# Antibody variants against a peptidase A2 domain

A surface that mixes exposed hydrophobic side chains with carboxylates poses an awkward problem: a binder has to cover the greasy groups without paying too much to strip water from the charged ones. That was the character of this site, on a peptidase A2 domain-containing protein from the Terrabacteria group.

The target sequence, possibly a single domain of the protein: MNTVIHLSNSDLPFIEIIVYYNNKSIRLPRVLIDTGSSSTILKLDLVEEIGLTVELDDVLGTISGVGGSEFVFFKTVDAIEINDFRIENFQVDIGTMNYGINIDGIIGMDFLLRARGIIDLNELILICK

The starting antibody Fv: VH: QITLKESGPTLVKPTQTLTLTCTFSGFSLADANSINSWIRQPPGKALEWLASILGDDRQNYNPSLKSRLTVTKDTSKNQVVLTMTNMDPVDTATYYCARRVGLALAYWGQGTLVTVSS VL: DIQMTQSPSSLSTSVGDRVTITCRASQDIRKSLAWYQQKPGKAPKLLIYDASSLQSGVASRFSGSGSGTDFTFTISSLQPEDVATYFCQQYLDMLLTFGQGTKLEIK

Folding the sequences together gives this model.
Amino acid sequence: MNTVIHLSNSDLPFIEIIVYYNNKSIRLPRVLIDTGSSSTILKLDLVEEIGLTVELDDVLGTISGVGGSEFVFFKTVDAIEINDFRIENFQVDIGTMNYGINIDGIIGMDFLLRARGIIDLNELILICK
Amino acid sequence: QITLKESGPTLVKPTQTLTLTCTFSGFSLADANSINSWIRQPPGKALEWLASILGDDRQNYNPSLKSRLTVTKDTSKNQVVLTMTNMDPVDTATYYCARRVGLALAYWGQGTLVTVSS
Amino acid sequence: DIQMTQSPSSLSTSVGDRVTITCRASQDIRKSLAWYQQKPGKAPKLLIYDASSLQSGVASRFSGSGSGTDFTFTISSLQPEDVATYFCQQYLDMLLTFGQGTKLEIK
């Protein structure tokens, strides 16, 4: 499977994904590919539409960035789909992601390793096997 | 420097509603990356979590007290407010506001003793 | 609800002695455990977070260890100013629960 990587004005690599949860789905058109992130993170304000919101017994964590730490909660989504490639029962972080840039989420190394992903910057494509 | 200060009545009568305010300094509640909590401690007893409010205004309550609690946030005043209805003498405690950092409760207010008696 | 059980409930020992306090969680909380010191009439003070990480400004004689369900808090050499109640607290989820505390006194 190949999908087109879209570069932002700052040359950051974006793709579109579809997230499936609780018999619902949401399209996230601006998801950053980030090999510097160990985890995949989705924006709370967007994914709450399909029921991905904090509950009392959700496990919490933190992520660290330039602006300090941010809390996240962990959810297992039914699937993440990129084009016609699909990974089922995948754990994601959910956070507010108010970083001053327009992103819907981050695809991290956890997803890329499981997808056996190849980032081809010459052709601007992501290949999942 | 982040500081938290609880304010409100120190004496209430049974059945009355308690309203406590936590005022933050050195940190803006408009920052979405916050979890701010209310915790109480009856004299000589363990701490008990009451409620939390997140930076996006989502609230969580101790299930045993949920019907009596409301937590709200006023970002323009940099305040978090706890309301607890139908107060009883067993609710006599020191009430703390606290802020979670790295998920631990790293910042605490000084606490306010609330006595519930006739 | 995740129950937190501390042992012992009280402890009396001498200056310079090693102090050990244990905390058990009713289910796996990974490393989501904090230790606090509370002196009479004061707010709790965070000492240890993530089971073993020392909070900034806390003396190095305090330490923590463990993961899962069994946790240990240690004072390597008790000082007079360490007289306080110590308690653990889990923060695995939004529903925070606290141990009942260990009152530490000097003989």

Heavy- and light-chain residues carry the prefixes H: and L:, and target residues carry none. Numbering runs sequentially along each chain. Every structure and every effect on binding described here was predicted by computation, and none was measured. Each variant was made from the template, meaning the best design up to that point. The starting Fv had no reliably placed binding pose.

## H:N33R + H:R58F

An arginine went into CDR-H1, and another in CDR-H2 gave way to phenylalanine. Neither original residue had assignable contacts. The variant scored below the template. Its pose was also uncertain, leaving no structural explanation for the result.

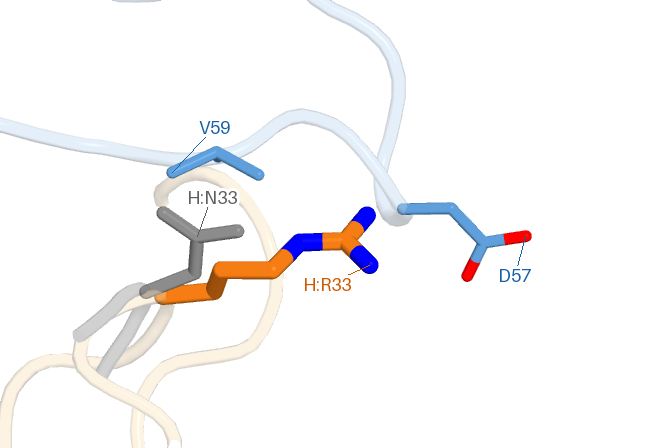
H:N33R near target D57 and V59, with the old binder laid onto the new pose; the old side chain is gray, the new one orange and the target residues blue. Here and below, any dashes link polar atoms that lie close in one sampled model; the text follows the consensus of the predictions, so the two can differ.

## H:A32G + H:G102N

These changes removed a methyl group from CDR-H1 and added an amide side chain to CDR-H3, at positions with no defined partners. Predicted binding was improved, and the variant became the template. A pose could now be assigned, with H:N102 grazing T62 and S69 and H:G32 making no consistent contact. Replacing glycine may have steadied CDR-H3, though neither change was tested alone.

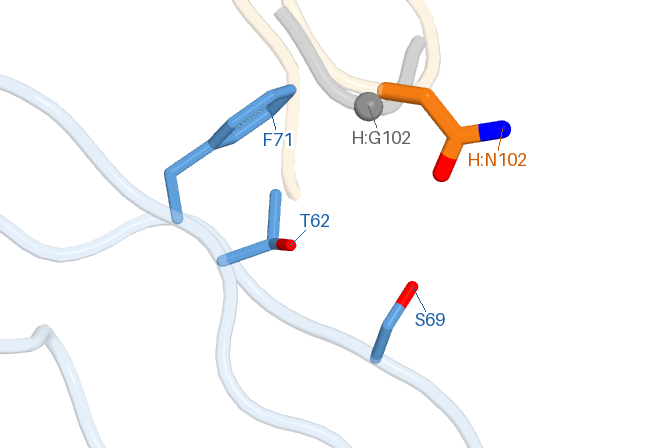
H:G102N beside target T62, S69 and F71.

## H:S34G + H:R100Q + H:N102G

H:S34 had no regular partner, H:R100 brushed target L60, and H:N102 lay lightly against T62 and S69. Changing all three brought a large predicted loss, and the pose became indeterminate. So little contact was at stake that loop flexibility from the added glycines seemed a plausible cause.

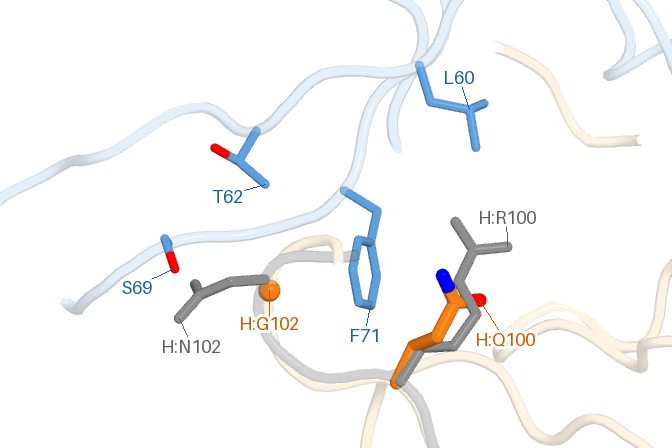
H:N102G and H:R100Q, laid onto the earlier pose, near target L60, T62, S69 and F71.

## H:R100S + H:N102Y + L:L95G

The same lightly engaged CDR-H3 pair became serine and tyrosine, while L:L95, just reaching target L56, lost its side chain. This variant scored far below the template and could not be placed with confidence. The tyrosine might have been too bulky, or the glycine might have loosened CDR-L3, but the effects could not be separated.

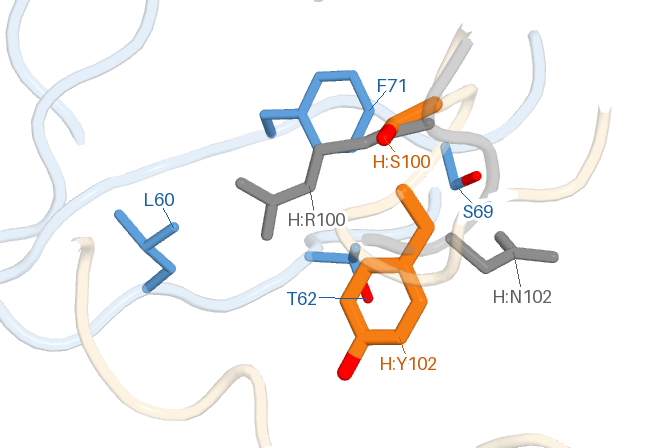
H:N102Y and H:R100S, laid onto the earlier pose, near target L60, T62, S69 and F71.

## H:L54F + L:L92I

Two leucines were exchanged for other hydrophobic residues. H:L54 had skimmed target V54, while L:L92 packed against V59 and made a main-chain hydrogen bond with target L60. Predicted binding was reduced. L:I92 kept both interactions, H:F54 grazed F71, and H:N33 gained a hydrogen bond to the S69 backbone. These contacts did not account for the loss.

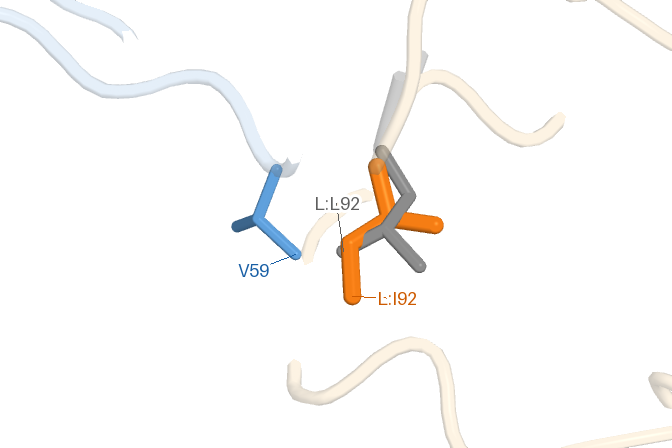
L:L92I next to target V59.

## H:N60W + L:M94V

Tryptophan replaced H:N60, at the fringe of target V54 and L56. Valine replaced L:M94, which nestled against target V54, L56 and L60 and shared a main-chain hydrogen bond with L56. A large predicted loss followed, with no dependable pose. A short, branched valine may have failed to span this hydrophobic patch, or the indole may have crowded it.

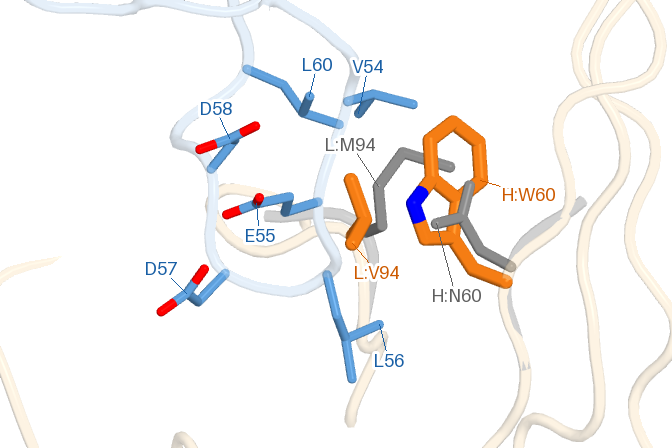
L:M94V and H:N60W, laid onto the earlier pose, around target V54, L56 and L60.

## L:D93T

L:D93 in CDR-L3, which rested against target L56 and D57, became threonine. The variant scored far above the template and took its place. L:T93 hydrogen-bonded to the L56 backbone and packed against D57 and D58, while neighbouring L:M94 reached F71. The likely benefit was removing a carboxylate from beside the target's aspartates and supplying a small, neutral hydrogen-bonding group.

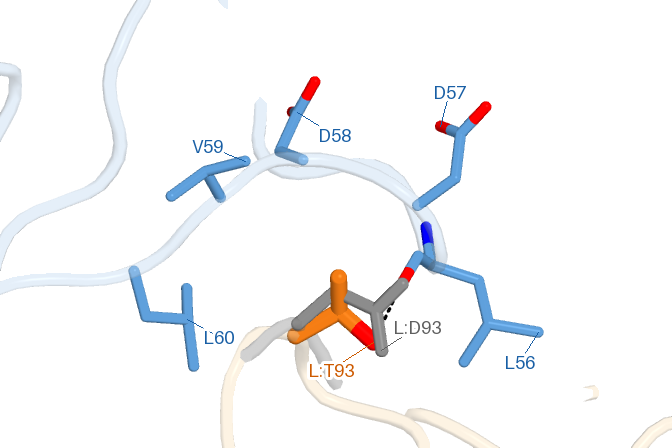
L:D93T along target L56, D57, D58, V59 and L60.

## H:N60S + H:L103I + L:L95V

Three conservative changes were combined. H:N60 had brushed target L56, L:L95 leaned on it, and H:L103 lay across target L60, G61, T62 and F71. The result was a predicted loss. H:S60 and L:V95 behaved like their predecessors, but H:I103 had no lasting contact. H:W49 left L56, and L:M94 traded V54 and F71 for F73. Branching closer to the backbone may have fitted poorly at H:103, although the other changes could have contributed.

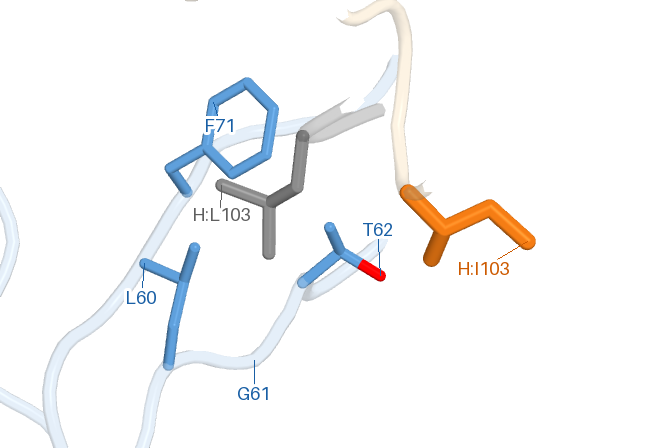
H:L103I with target L60, G61, T62 and F71.

## H:L103Y + L:R30E + L:M94A

H:L103 and L:M94 both pressed on target L60 and F71, among other residues, while L:R30 only skirted V59 and F74. With tyrosine, alanine and glutamate in their respective places, predicted binding was sharply reduced. No trustworthy pose remained. Enlarging one packing residue and truncating the other probably spoiled the fit, and extra negative charge may also have suited this acidic surface poorly.

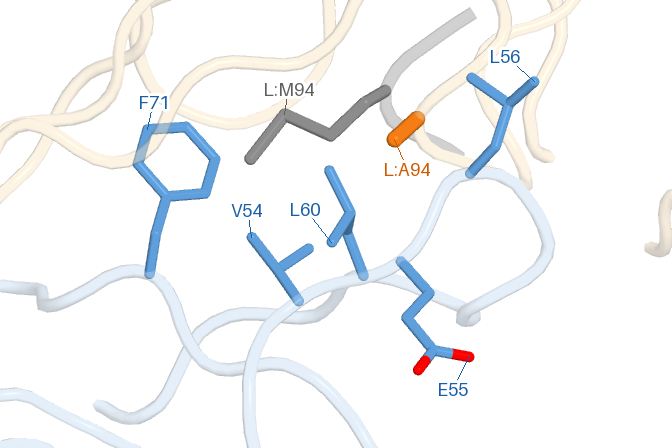
L:M94A with target V54, E55, L56, L60 and F71.

## H:N33D + L:T93I + L:L95R

H:N33 had hydrogen-bonded to the backbone of S69 and F71 and packed against E70. L:T93 bonded to the backbone of target L56, on which L:L95 rested. The triple variant scored below the template. Those hydrogen bonds disappeared, though H:D33 and L:I93 kept their packing, and L:R95 only grazed L56 and D57. Arginine formed no salt bridge, so it may have given up hydrophobic contact for little return.

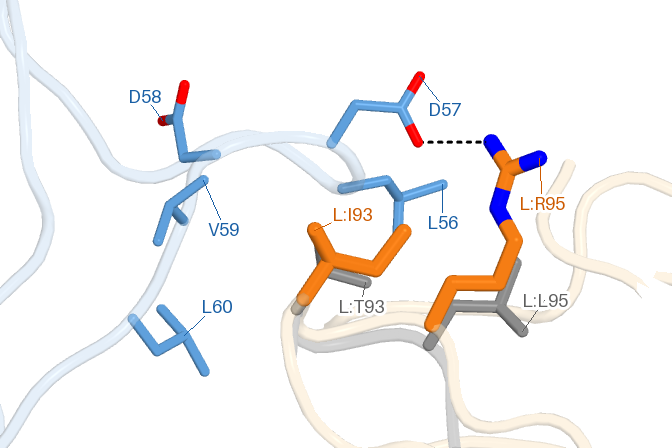
L:T93I and L:L95R beside target L56, D57 and D58.

## H:I35F + H:R100Y

Aromatic rings replaced H:I35, which sat against F71, and H:R100, which just reached target L60. Predicted binding was reduced. Both rings packed against F71, but H:N33 lost its E70 contact and its bond to the F71 backbone, and L:M94 left V54. The added bulk may have displaced neighbouring parts of the interface.

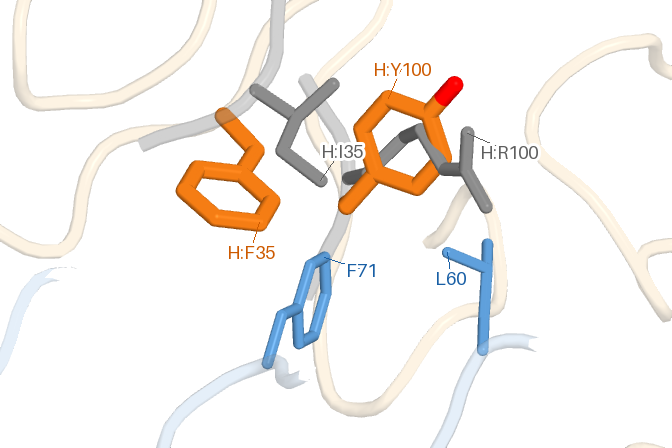
H:I35F and H:R100Y around target L60 and F71.

## H:N33D

Here aspartate alone replaced H:N33, the residue lying against E70 and bonded to the S69 and F71 backbone. Predicted binding was essentially unchanged, and the template was kept. H:D33 lost the hydrogen bonds but stayed against E70 despite their like charges. This tolerance suggested that the earlier loss with H:N33D + L:T93I + L:L95R owed more to the light-chain changes.

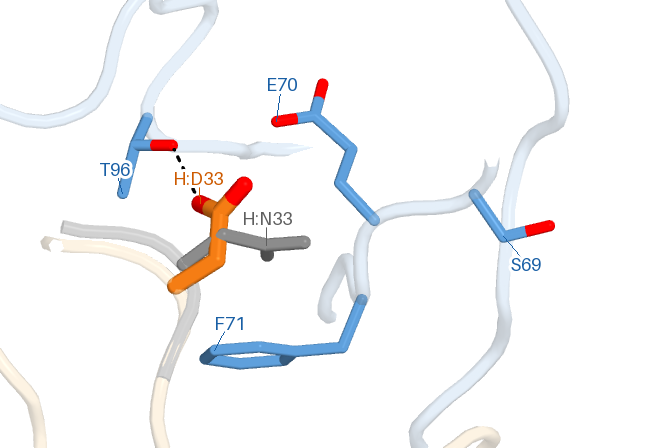
H:N33D among target S69, E70, F71 and T96.

## H:G32P + H:R100Q

Both positions were peripheral, with H:G32 skimming T96 and N98 and H:R100 skimming target L60. The variant scored about level with the template and was not carried forward. H:P32 packed against N98, H:Q100 had no steady partner, and L:M94 lost V54 and F71. The L:T93 hydrogen bond also vanished, hinting that threonine's earlier benefit came substantially from removing the charge.

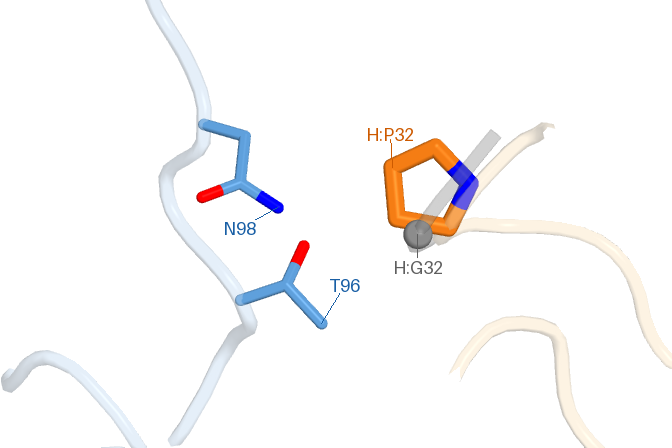
H:G32P near target T96 and N98.

## H:R58H + H:N102L

H:R58 had packed against L44 and formed salt bridges with D45 and E48, while H:N102 hydrogen-bonded to S69. Replacing them gave no clear predicted gain or loss, so the template stood. H:H58 lay against V54 and bonded to its backbone, and H:L102 packed against T62 and S69. Either the new contacts compensated, or the old polar interactions were worth little.

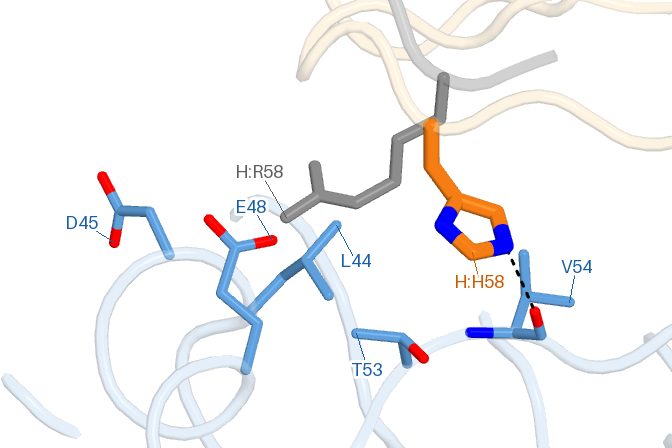
H:R58H with target L44, D45, E48, T53 and V54.

## H:R58L + H:Y61I + H:L103M

The salt-bridging H:R58 became leucine, H:Y61 at the edge of target L56 became isoleucine, and H:L103, across L60 to T62 and F71, became methionine. This combination scored far below the template. Yet H:M103 kept the same partners, H:I61 still brushed L56, and H:L58 packed against L44 and V54. H:L54 and L:M94 did lose F71. Since the salt bridges had been dispensable in the previous variant, the contacts did not readily explain so large a drop.

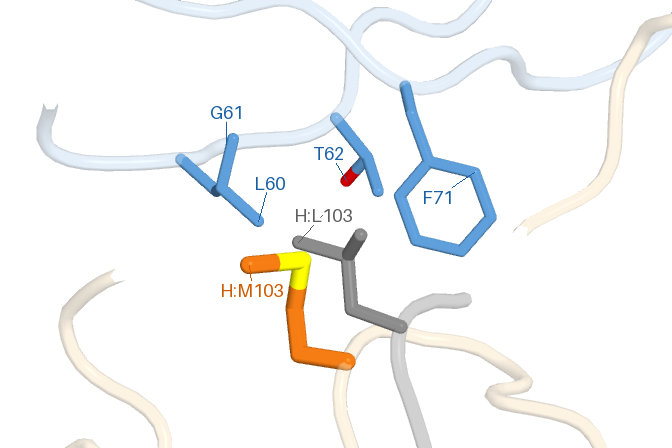
H:L103M against target L60, G61, T62 and F71.

## H:G32P + H:D56N

Proline again replaced H:G32, at the margin of T96 and N98, and asparagine replaced H:D56, whose carboxylate lay close to target D45. The pair gave a predicted gain and became the template. H:P32 rested on T96, H:N56 hydrogen-bonded to E48, and H:R58 gained a bond to the V54 backbone. Because the proline had appeared in a neutral variant, relief of charge repulsion seemed the likelier cause, though it was not isolated.

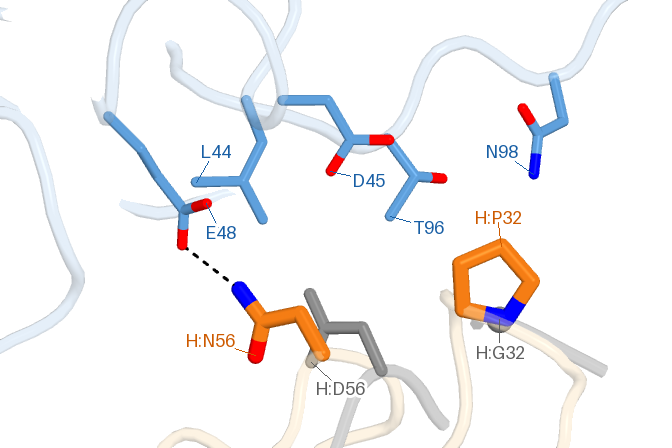
H:D56N and H:G32P with target D45, E48, T96 and N98.

## H:N60L + H:Y61F + H:R100Q

All three original residues made only glancing contacts: H:N60 with target V54, E55 and L56, H:Y61 with L56, and H:R100 with L60. Predicted binding was improved, and the changes were kept. H:L60 packed against E55 and L56, H:F61 remained marginal, and H:Q100 had no consistent contact. H:N33 exchanged its bonds to the target backbone for one to T96. Better hydrophobic cover of L56 was a plausible reason, but the gain belonged to the set.

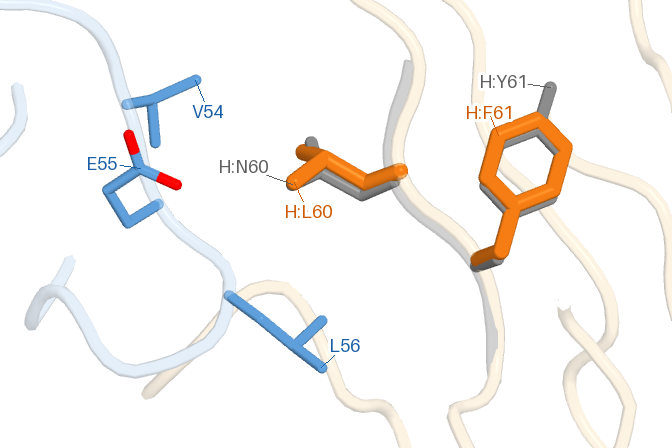
H:N60L and H:Y61F beside target V54, E55 and L56.

## The resulting Fv

That variant was the best overall, scoring far above the start with a confidently predicted interface. Relative to the starting Fv, it carried H:A32P + H:D56N + H:N60L + H:Y61F + H:R100Q + H:G102N + L:D93T.

Its sequence: VH: QITLKESGPTLVKPTQTLTLTCTFSGFSLADPNSINSWIRQPPGKALEWLASILGNDRQLFNPSLKSRLTVTKDTSKNQVVLTMTNMDPVDTATYYCARQVNLALAYWGQGTLVTVSS VL: DIQMTQSPSSLSTSVGDRVTITCRASQDIRKSLAWYQQKPGKAPKLLIYDASSLQSGVASRFSGSGSGTDFTFTISSLQPEDVATYFCQQYLTMLLTFGQGTKLEIK

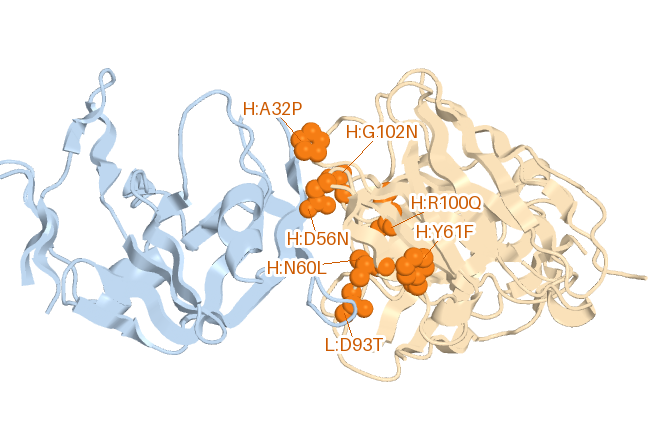
The whole final complex, with the target pale blue, the binder pale orange and side chains that differ from the start as orange spheres.

## What this target wants from a binder

The predictions favored closely fitted hydrophobic side chains over target L56, L60 and F71. In the final model, H:W49, H:L60, H:P63 and L:L95 surrounded L56, L:M94 and H:L103 covered L60, and H:I35, H:L54 and H:L103 met F71. L:L92 packed against V59 and paired with the target's main chain. Shape appeared to matter: every variant that replaced H:L103, L:M94 or L:L95 scored lower, although each carried other changes.

Near the acidic residues, the predictions favored neutral polar side chains, most clearly threonine at L:93 and, less certainly, asparagine at H:56. At H:102, both asparagine and leucine were compatible with the surface around S69. H:33 tolerated aspartate, and H:58 accommodated arginine or histidine, so individual hydrogen bonds and salt bridges looked negotiable.

The models argued against carboxylates facing target D57 and D58 or D45 and E48. More tentatively, since these came in combinations, they disfavored glycine at H:102 or L:95, shorter side chains at L:94, and new aromatic bulk around the hydrophobic patch.